Our target is an alpha crystallin/Hsp20 domain from Brassicaceae, with this sequence: MAYESKQLPDGKLYVRVDMPGVPSDNFTVSVTNGRVKVTGEAPAVGHDSSGRFYSGDVAMLSTPVDIPSHRIKTITKNGVTGLLIPPF

Our starting binder is a nanobody, numbered sequentially along its chain: QVKLEESGGGLVQAGGSLRLSCAASGSIDDVDIIGWFRQAPGKEREFVADINTENNTPYYADSVKGRFTIYRDNYKNTVYLQMNSLKPEDTAVYYCNALERENLDQYWGQGTQVTVSS

The predicted pose of the binder on its target:
């Protein structure tokens, strides 16, 4: 799972995660103890034997904070999921 | 610019109750979430509860579920945190927080002290 993160000038954290085939409503984000974790599932298509599962820690905040997922903005387009995480 | 003013903190014995208030003023039309964080001495600031200002949907940290209730006055820009069955570990400075979902800008109050004695 390819990913990139950077802190924006205003302090927000931007995370980009490549999850090909994962629908915008079929992934989860959590921030627990400063760890940004993403999971997603792409349904099987064509002659696939099964779907594809993506999971990983994609960033670490400098502060070991929990951030409720509803405070995180997400946009998924063409297999790329962008996260904006507000500063804490 | 958004201003948040907390009130209602104080000293209470374990098992007691307090109600915190957060009055929001200024450019509040774009504020989508108002809630509370707290910070105990020597600890990181932690999420307590928040409420969506459009549909009044609350969200709670696991440590306060069933004891704390967040609600909003429909006619005022004030959010309340009813804290029941208070424990010494609830002792902290409680900060009101407002979030604009469009740009993820945040605003913080100055904090109100809650002290729960055993």
């Amino acid at each position: 799972m390819a990913y990139e993160s950077k802190q924006l000038p205003d302090g927000k954290l931007y995370v980009r995660v490549d999850m090909p085939g994962v629908p915008s409503d079929n992934f989860t984000v959590s921030v627990t103890n400063g760890r940004v974790k993403v999971t997603g599932e792409a349904p099987a298509v064509g002659h696939d034997s099964s779907g594809r599962f993506y999971s990983g820690d994609v960033a670490m905040l400098s502060t070991p904070v929990d951030i409720p997922s509803h405070r995180i903005k997400t946009i998924t387009k063409n297999g790329v999921t962008g996260l904006l995480i507000p500063p804490f | 610019q958004v201003k948040l003013e907390e009130s209602g903190g104080g000293l209470v014995q374990a098992g007691g109750s307090l109600r915190l208030s957060c009055a929001a003023s200024g450019s509040i039309d774009d504020v989508d979430i108002i809630g509370w964080f707290r910070q105990a001495p020597g600890k990181e600031r932690e999420f307590v509860a928040d409420i969506n200002t459009e549909n009044n949907t609350p969200y709670y940290a696991d440590s306060v579920k069933g004891r704390f209730t967040i609600y909003r006055d429909n006619y005022k820009n004030t959010v309340y945190l009813q804290m029941n069955s208070l424990k010494p570990e609830d002792t902290a400075v409680y900060y009101c927080n407002a979030l604009e979902r469009e740009n993820l800008d945040q605003y913080w109050g100055q904090g109100t002290q809650v002290t729960v004695s055993s």

Every structure and outcome here comes from computational prediction, and nothing has been measured at the bench.

We begin with N97K, in the binder's CDR3, where Asn97 makes a hydrogen bond to the target's Arg71. Predicted affinity falls sharply. The variant has no reliable pose, so we cannot inspect its contacts, but a longer, positively charged side chain would probably be repelled by the arginine. The starting design remains the parent, the best design so far, on which we build.

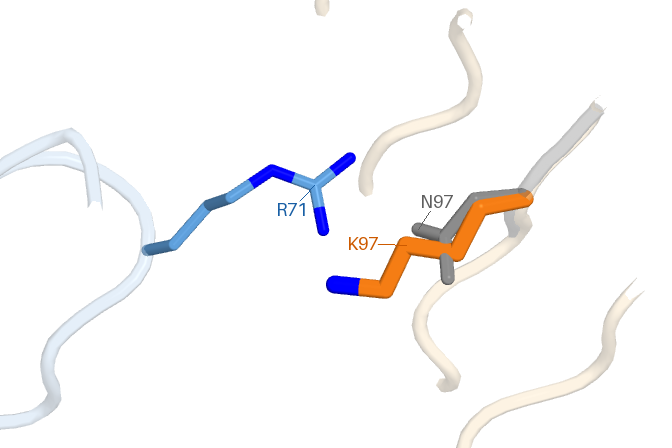
N97K overlaid on the parent's pose near target Arg71, with the old side chain in gray, the new one in orange and the target in blue. In every panel, a dashed line is a polar contact in that particular model; a bond that most other predictions lack is treated as absent in the text.

Round two moves to CDR2 with Y59R. In the parent, Tyr59 rests against the target's His70. The modelled interface deteriorates badly, and the binder cannot be placed with confidence. Arginine may be a poor substitute for the tyrosine's particular shape, and it brings positive charge toward the helix carrying target Arg71. We keep the tyrosine.

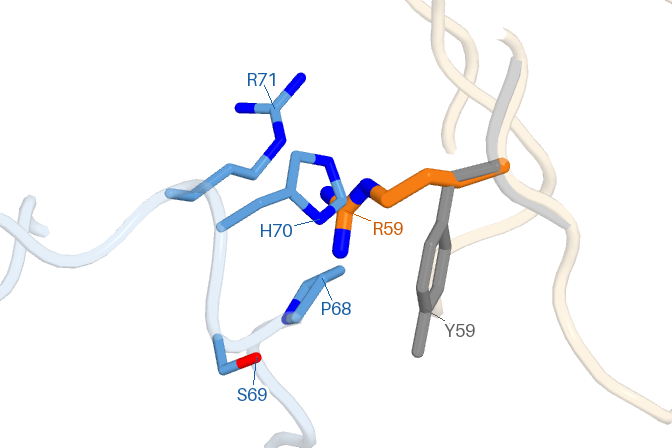
Y59R overlaid on the parent's pose, with target Pro68, Ser69, His70 and Arg71.

Round three is I33L, in CDR1, where Ile33 packs against the target's Arg71. The modelled interface improves. Leu33 lies against target His70 instead, while the binder's Phe47 picks up His70 and Arg71, and its Leu99 reaches target Pro86. Leucine is just as hydrophobic but branches farther from the backbone, which may let the surrounding residues settle more snugly. This design becomes the parent.

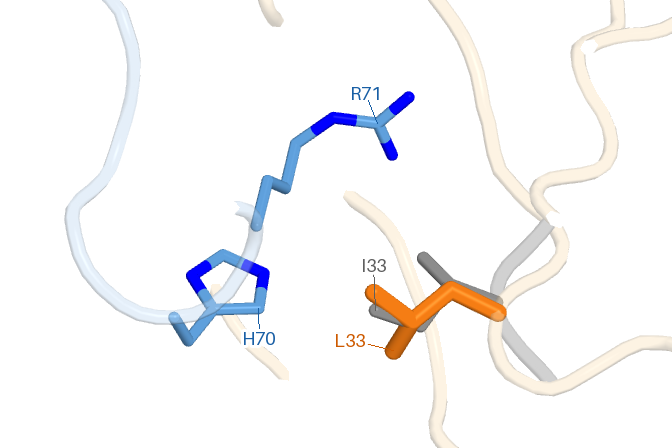
I33L beside target His70 and Arg71.

Round four combines Y59R with N103Y. The binder's Tyr59 lies on target His70, and Asn103, in CDR3, uses its backbone to hydrogen-bond to target Lys12. We see a large fall in predicted affinity, with no dependable pose. Y59R was already very damaging alone and could account for this, so we learn little about tyrosine at 103. Neither replacement is kept.

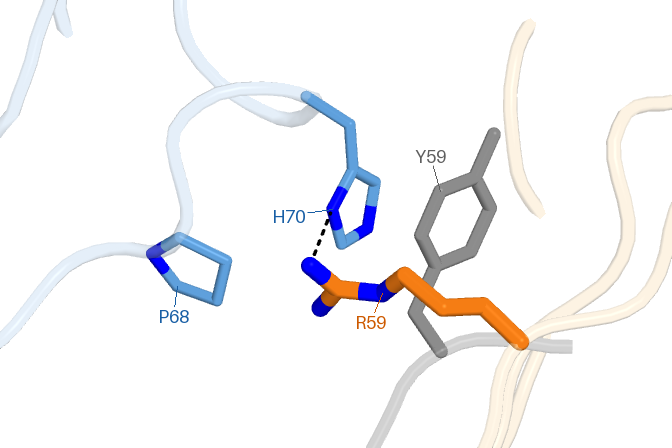
Y59R beside target Pro68 and His70.

Round five pairs N97G with R101K, both in CDR3. Asn97 hydrogen-bonds to the target's Arg71, while Arg101 only grazes the target's Lys73 in this parent. The modelled interface deteriorates. Gly97 makes no consistent contact, and Lys101 is as peripheral as the arginine was. The missing hydrogen bond is the likelier cause, although we cannot separate the two replacements. The parent stands.

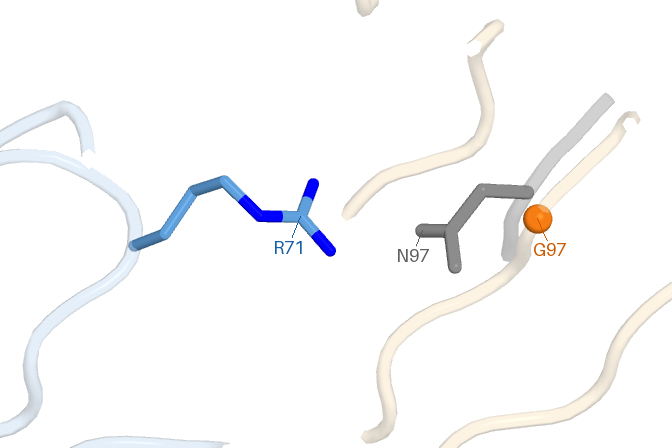
N97G beside target Arg71.

In round six we have L99V, shortening a CDR3 side chain that lies against the target's Arg71 and Pro86. Predicted affinity falls. Val99 still touches Arg71 but leaves Pro86. Elsewhere in the binder, Leu104 also loses Pro86, Phe47 comes off Arg71, and Gln106 loses its hydrogen bond to Arg71. This position seems to need more reach than valine offers, so leucine stays.

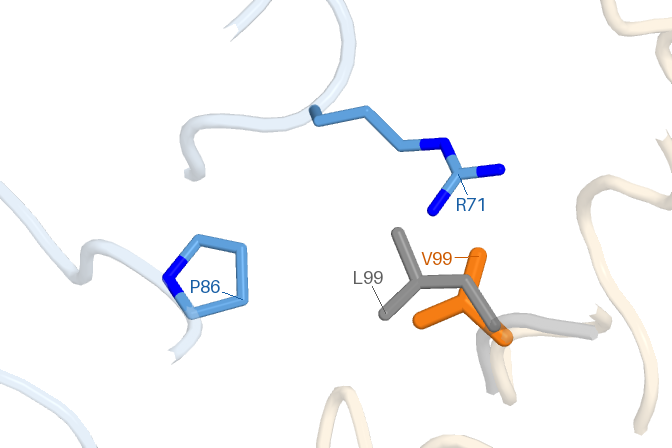
L99V with target Arg71 and Pro86.

Round seven tries Q106Y, also in CDR3. Gln106 hydrogen-bonds to the target's Arg71 and to the backbone of its Pro87. The modelled interface deteriorates here. Tyr106 still bonds to Arg71 and packs against Arg71, Pro86 and Phe88, and the binder's Leu33 regains Arg71. But the bond to Pro87 goes, binder Leu99 and Leu104 come off Pro86, and Glu102 loses its backbone bond to target Lys73. The ring may win its contacts by displacing its neighbours. It is not carried forward.

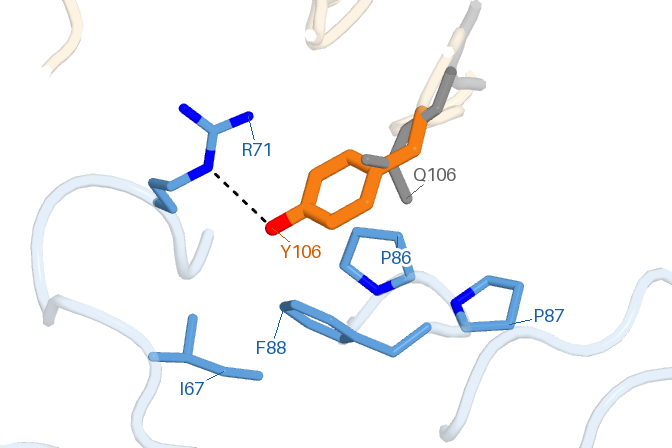
Q106Y among target Ile67, Arg71, Pro86, Pro87 and Phe88.

Round eight brings D50R together with L99D. Asp50, in CDR2, packs against and hydrogen-bonds to the target's His70 and forms a salt bridge with its Arg71, while Leu99 touches Arg71 and Pro86. Predicted affinity falls steeply, and no trustworthy pose emerges. Reversing the charge at 50 would turn attraction into repulsion, which makes it the natural suspect, but the short aspartate at 99 may contribute too. Both are discarded.

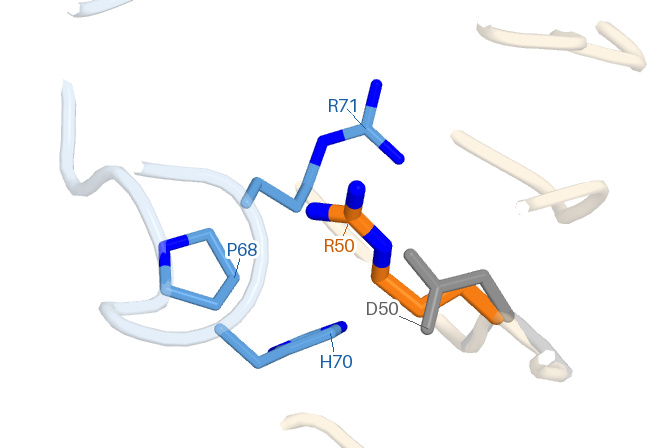
D50R overlaid on the parent's pose, with target Pro68, His70 and Arg71.

Round nine is Q106D, again replacing the glutamine that bonds to target Arg71 and the Pro87 backbone. The result is a fall in predicted affinity. Asp106 only brushes Pro87, and the binder's Leu99 loses target Pro86. An acid near an arginine sounds attractive, but aspartate is probably too short to make use of it from here. We stay with the parent.

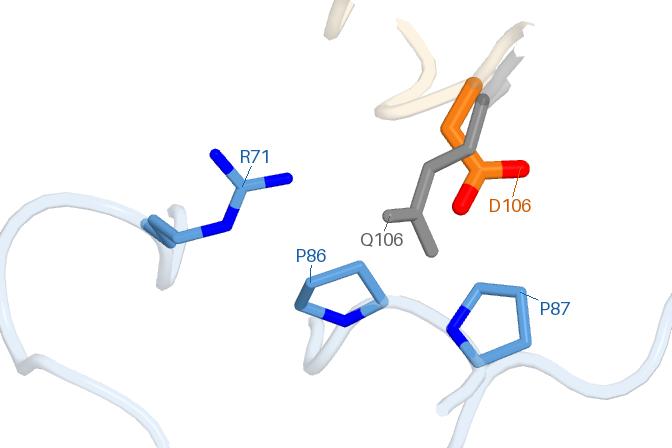
Q106D with target Arg71, Pro86 and Pro87.

Round ten is L104V. This CDR3 leucine lies across the target's Lys12, Lys73 and Leu84, all in strands, and also touches Pro86. Predicted affinity is essentially unchanged. Val104 keeps the strand contacts and gives up Pro86, which the binder's Gln106 now touches. A smaller hydrophobic side chain apparently covers this patch well enough, but with no clear gain the parent stays.

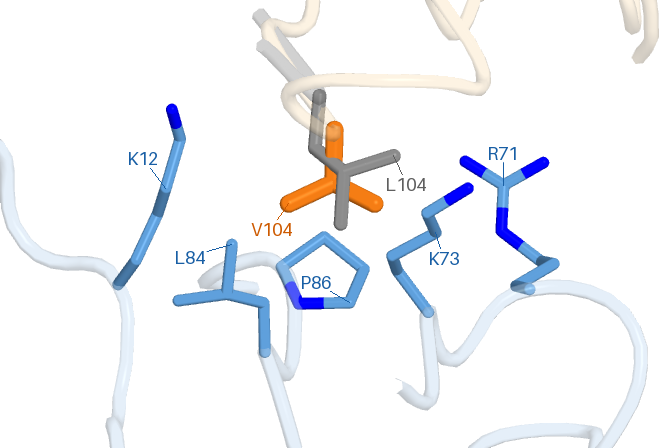
L104V with target Lys12, Arg71, Lys73, Leu84 and Pro86.

Round eleven combines L99E and L104Y. Leu99 packs on the target's Arg71 and Pro86, and Leu104 on its Lys12, Lys73, Leu84 and Pro86. Predicted affinity rises. Glu99 still lies against Arg71 and now forms salt bridges with Arg71 and Lys73, while Tyr104 rests on Lys73 and Leu84.

The rest of the binder adjusts. Leu33 gains Arg71 and Gln106 packs against Pro86 and Phe88, whereas Phe37 and Phe47 leave Arg71 and Glu102 loses its backbone bond to Lys73. Glutamate plausibly combines the necessary reach with a charge that suits this basic patch, though we cannot divide the credit between the replacements. Both go into the new parent.

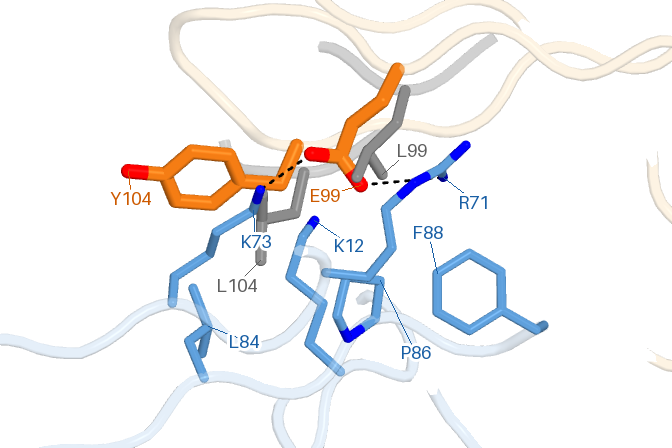
L99E and L104Y with target Lys12, Arg71, Lys73, Leu84, Pro86 and Phe88.

Round twelve introduces Q106I. In this parent, Gln106 hydrogen-bonds to target Arg71 and lies against Pro86 and Phe88. The modelled interface deteriorates. Ile106 touches target Pro87 and Phe88, but its side chain cannot hydrogen-bond. Taken with tyrosine and aspartate, this suggests that the site prefers something polar, slender and long enough to reach Arg71. Glutamine stays.

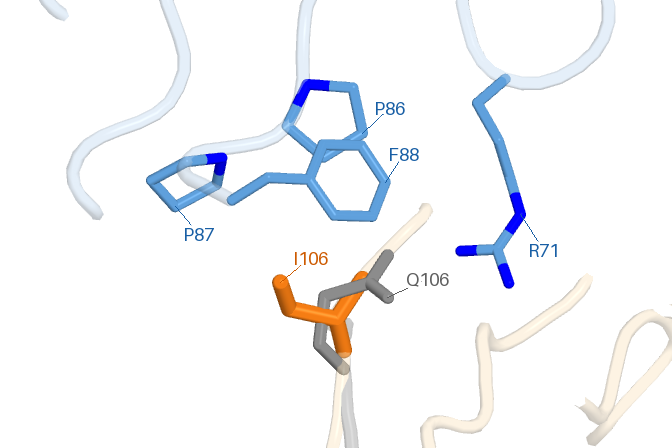
Q106I with target Arg71, Pro86, Pro87 and Phe88.

Round thirteen, Y59L, replaces the binder's tyrosine that rests on target His70. Down goes predicted affinity, by a wide margin, and the pose becomes uncertain. Leucine adds no charge, so repulsion cannot be the whole explanation at this position. Something more specific to tyrosine seems to matter, and the parent is retained.

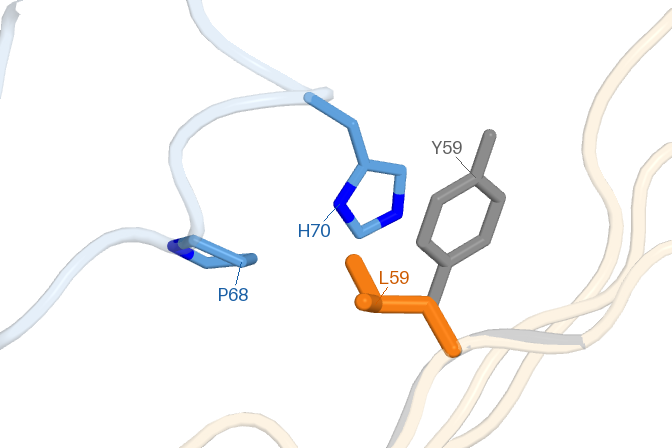
Y59L overlaid on the parent's pose, with target Pro68 and His70.

Round fourteen is Y59F, which removes only the hydroxyl from that same ring beside target His70. The modelled interface deteriorates severely. Yet Phe59 still packs against His70, so the contacts do not explain the loss. The comparison points to the hydroxyl, although we see no hydrogen bond from it to the target. Tyr59 remains.

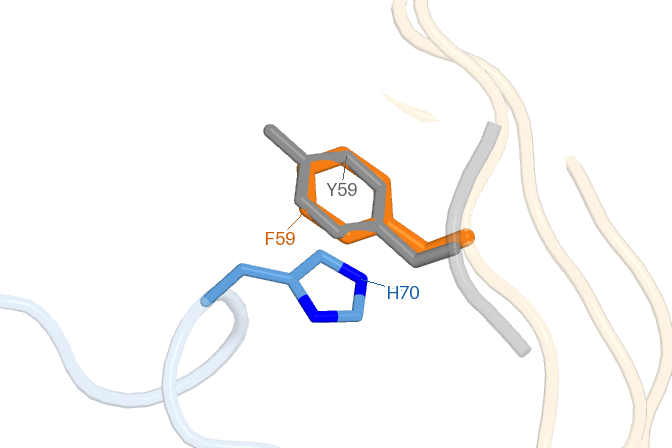
Y59F beside target His70.

Round fifteen joins L33F and D50Y. Leu33 touches the target's His70 and Arg71, and Asp50 holds the same pair through packing, a hydrogen bond and a salt bridge. There is a large fall in predicted affinity, leaving no credible pose. The added rings may crowd the target's helix, and tyrosine cannot supply the aspartate's charge. Either replacement could be responsible, and neither is kept.

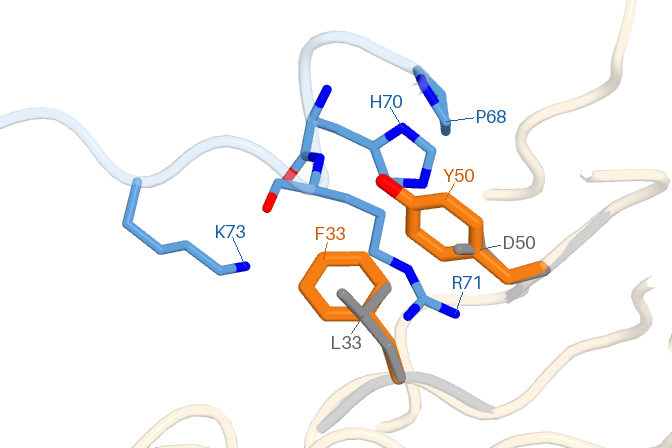
L33F and D50Y overlaid on the parent's pose, with target Pro68, His70, Arg71 and Lys73.

Round sixteen is N97Q, lengthening the binder's amide that hydrogen-bonds to target Arg71. The modelled interface deteriorates. Gln97 keeps that bond, but the binder's Gln106 loses its own bond to Arg71, and Phe47 comes off target His70. The extra length probably disturbs the arrangement around the arginine. With the lysine and glycine variants, this suggests that asparagine has both the size and the chemistry for this spot, and it stays.

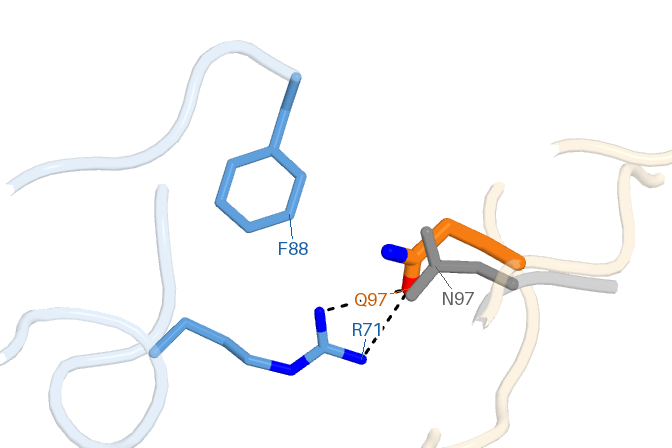
N97Q with target Arg71 and Phe88.

The best design, then, is the parent from round eleven, carrying I33L, L99E and L104Y. Its predicted affinity is far higher than at the start, and its modelled interface is moderately confident.

Here is its sequence: QVKLEESGGGLVQAGGSLRLSCAASGSIDDVDLIGWFRQAPGKEREFVADINTENNTPYYADSVKGRFTIYRDNYKNTVYLQMNSLKPEDTAVYYCNAEERENYDQYWGQGTQVTVSS

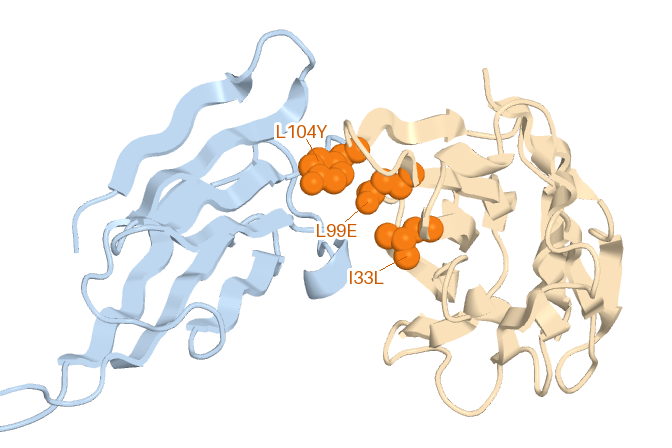
The whole final complex, with the target in pale blue, the binder in pale orange and the side chains that differ from the start as orange spheres.

So what does this target want from a binder? The predictions favor a close, chemically matched fit around its helical residues His70 and Arg71. On the binder, that means acids at Asp50 and Glu99 to pair with Arg71, the glutamate also reaching target Lys73, and neutral amides at Asn97 and Gln106 to hydrogen-bond to the arginine. Against His70 they favor leucine over isoleucine at 33, and specifically tyrosine at 59.

Around that centre, binder position 104 covers target Lys73 and Leu84 and appears more forgiving, accepting leucine, valine or, alongside Glu99, tyrosine. The binder's Asn103 backbone and Asp105 engage target Lys12, while framework residues Phe37 and Trp108 rest on target Phe88, and Phe47 on Pro68 and His70. Those supporting contacts were not tested individually.

The predictions argue against positive charge facing Arg71, against shortening the binder's side chains at 99 or 106, and against added bulk at 97 or 106, or at 33 and 50 together. Even a replacement that keeps its own contact can cost its neighbours theirs, so the designs favored here are those in which the whole group around Arg71 fits together.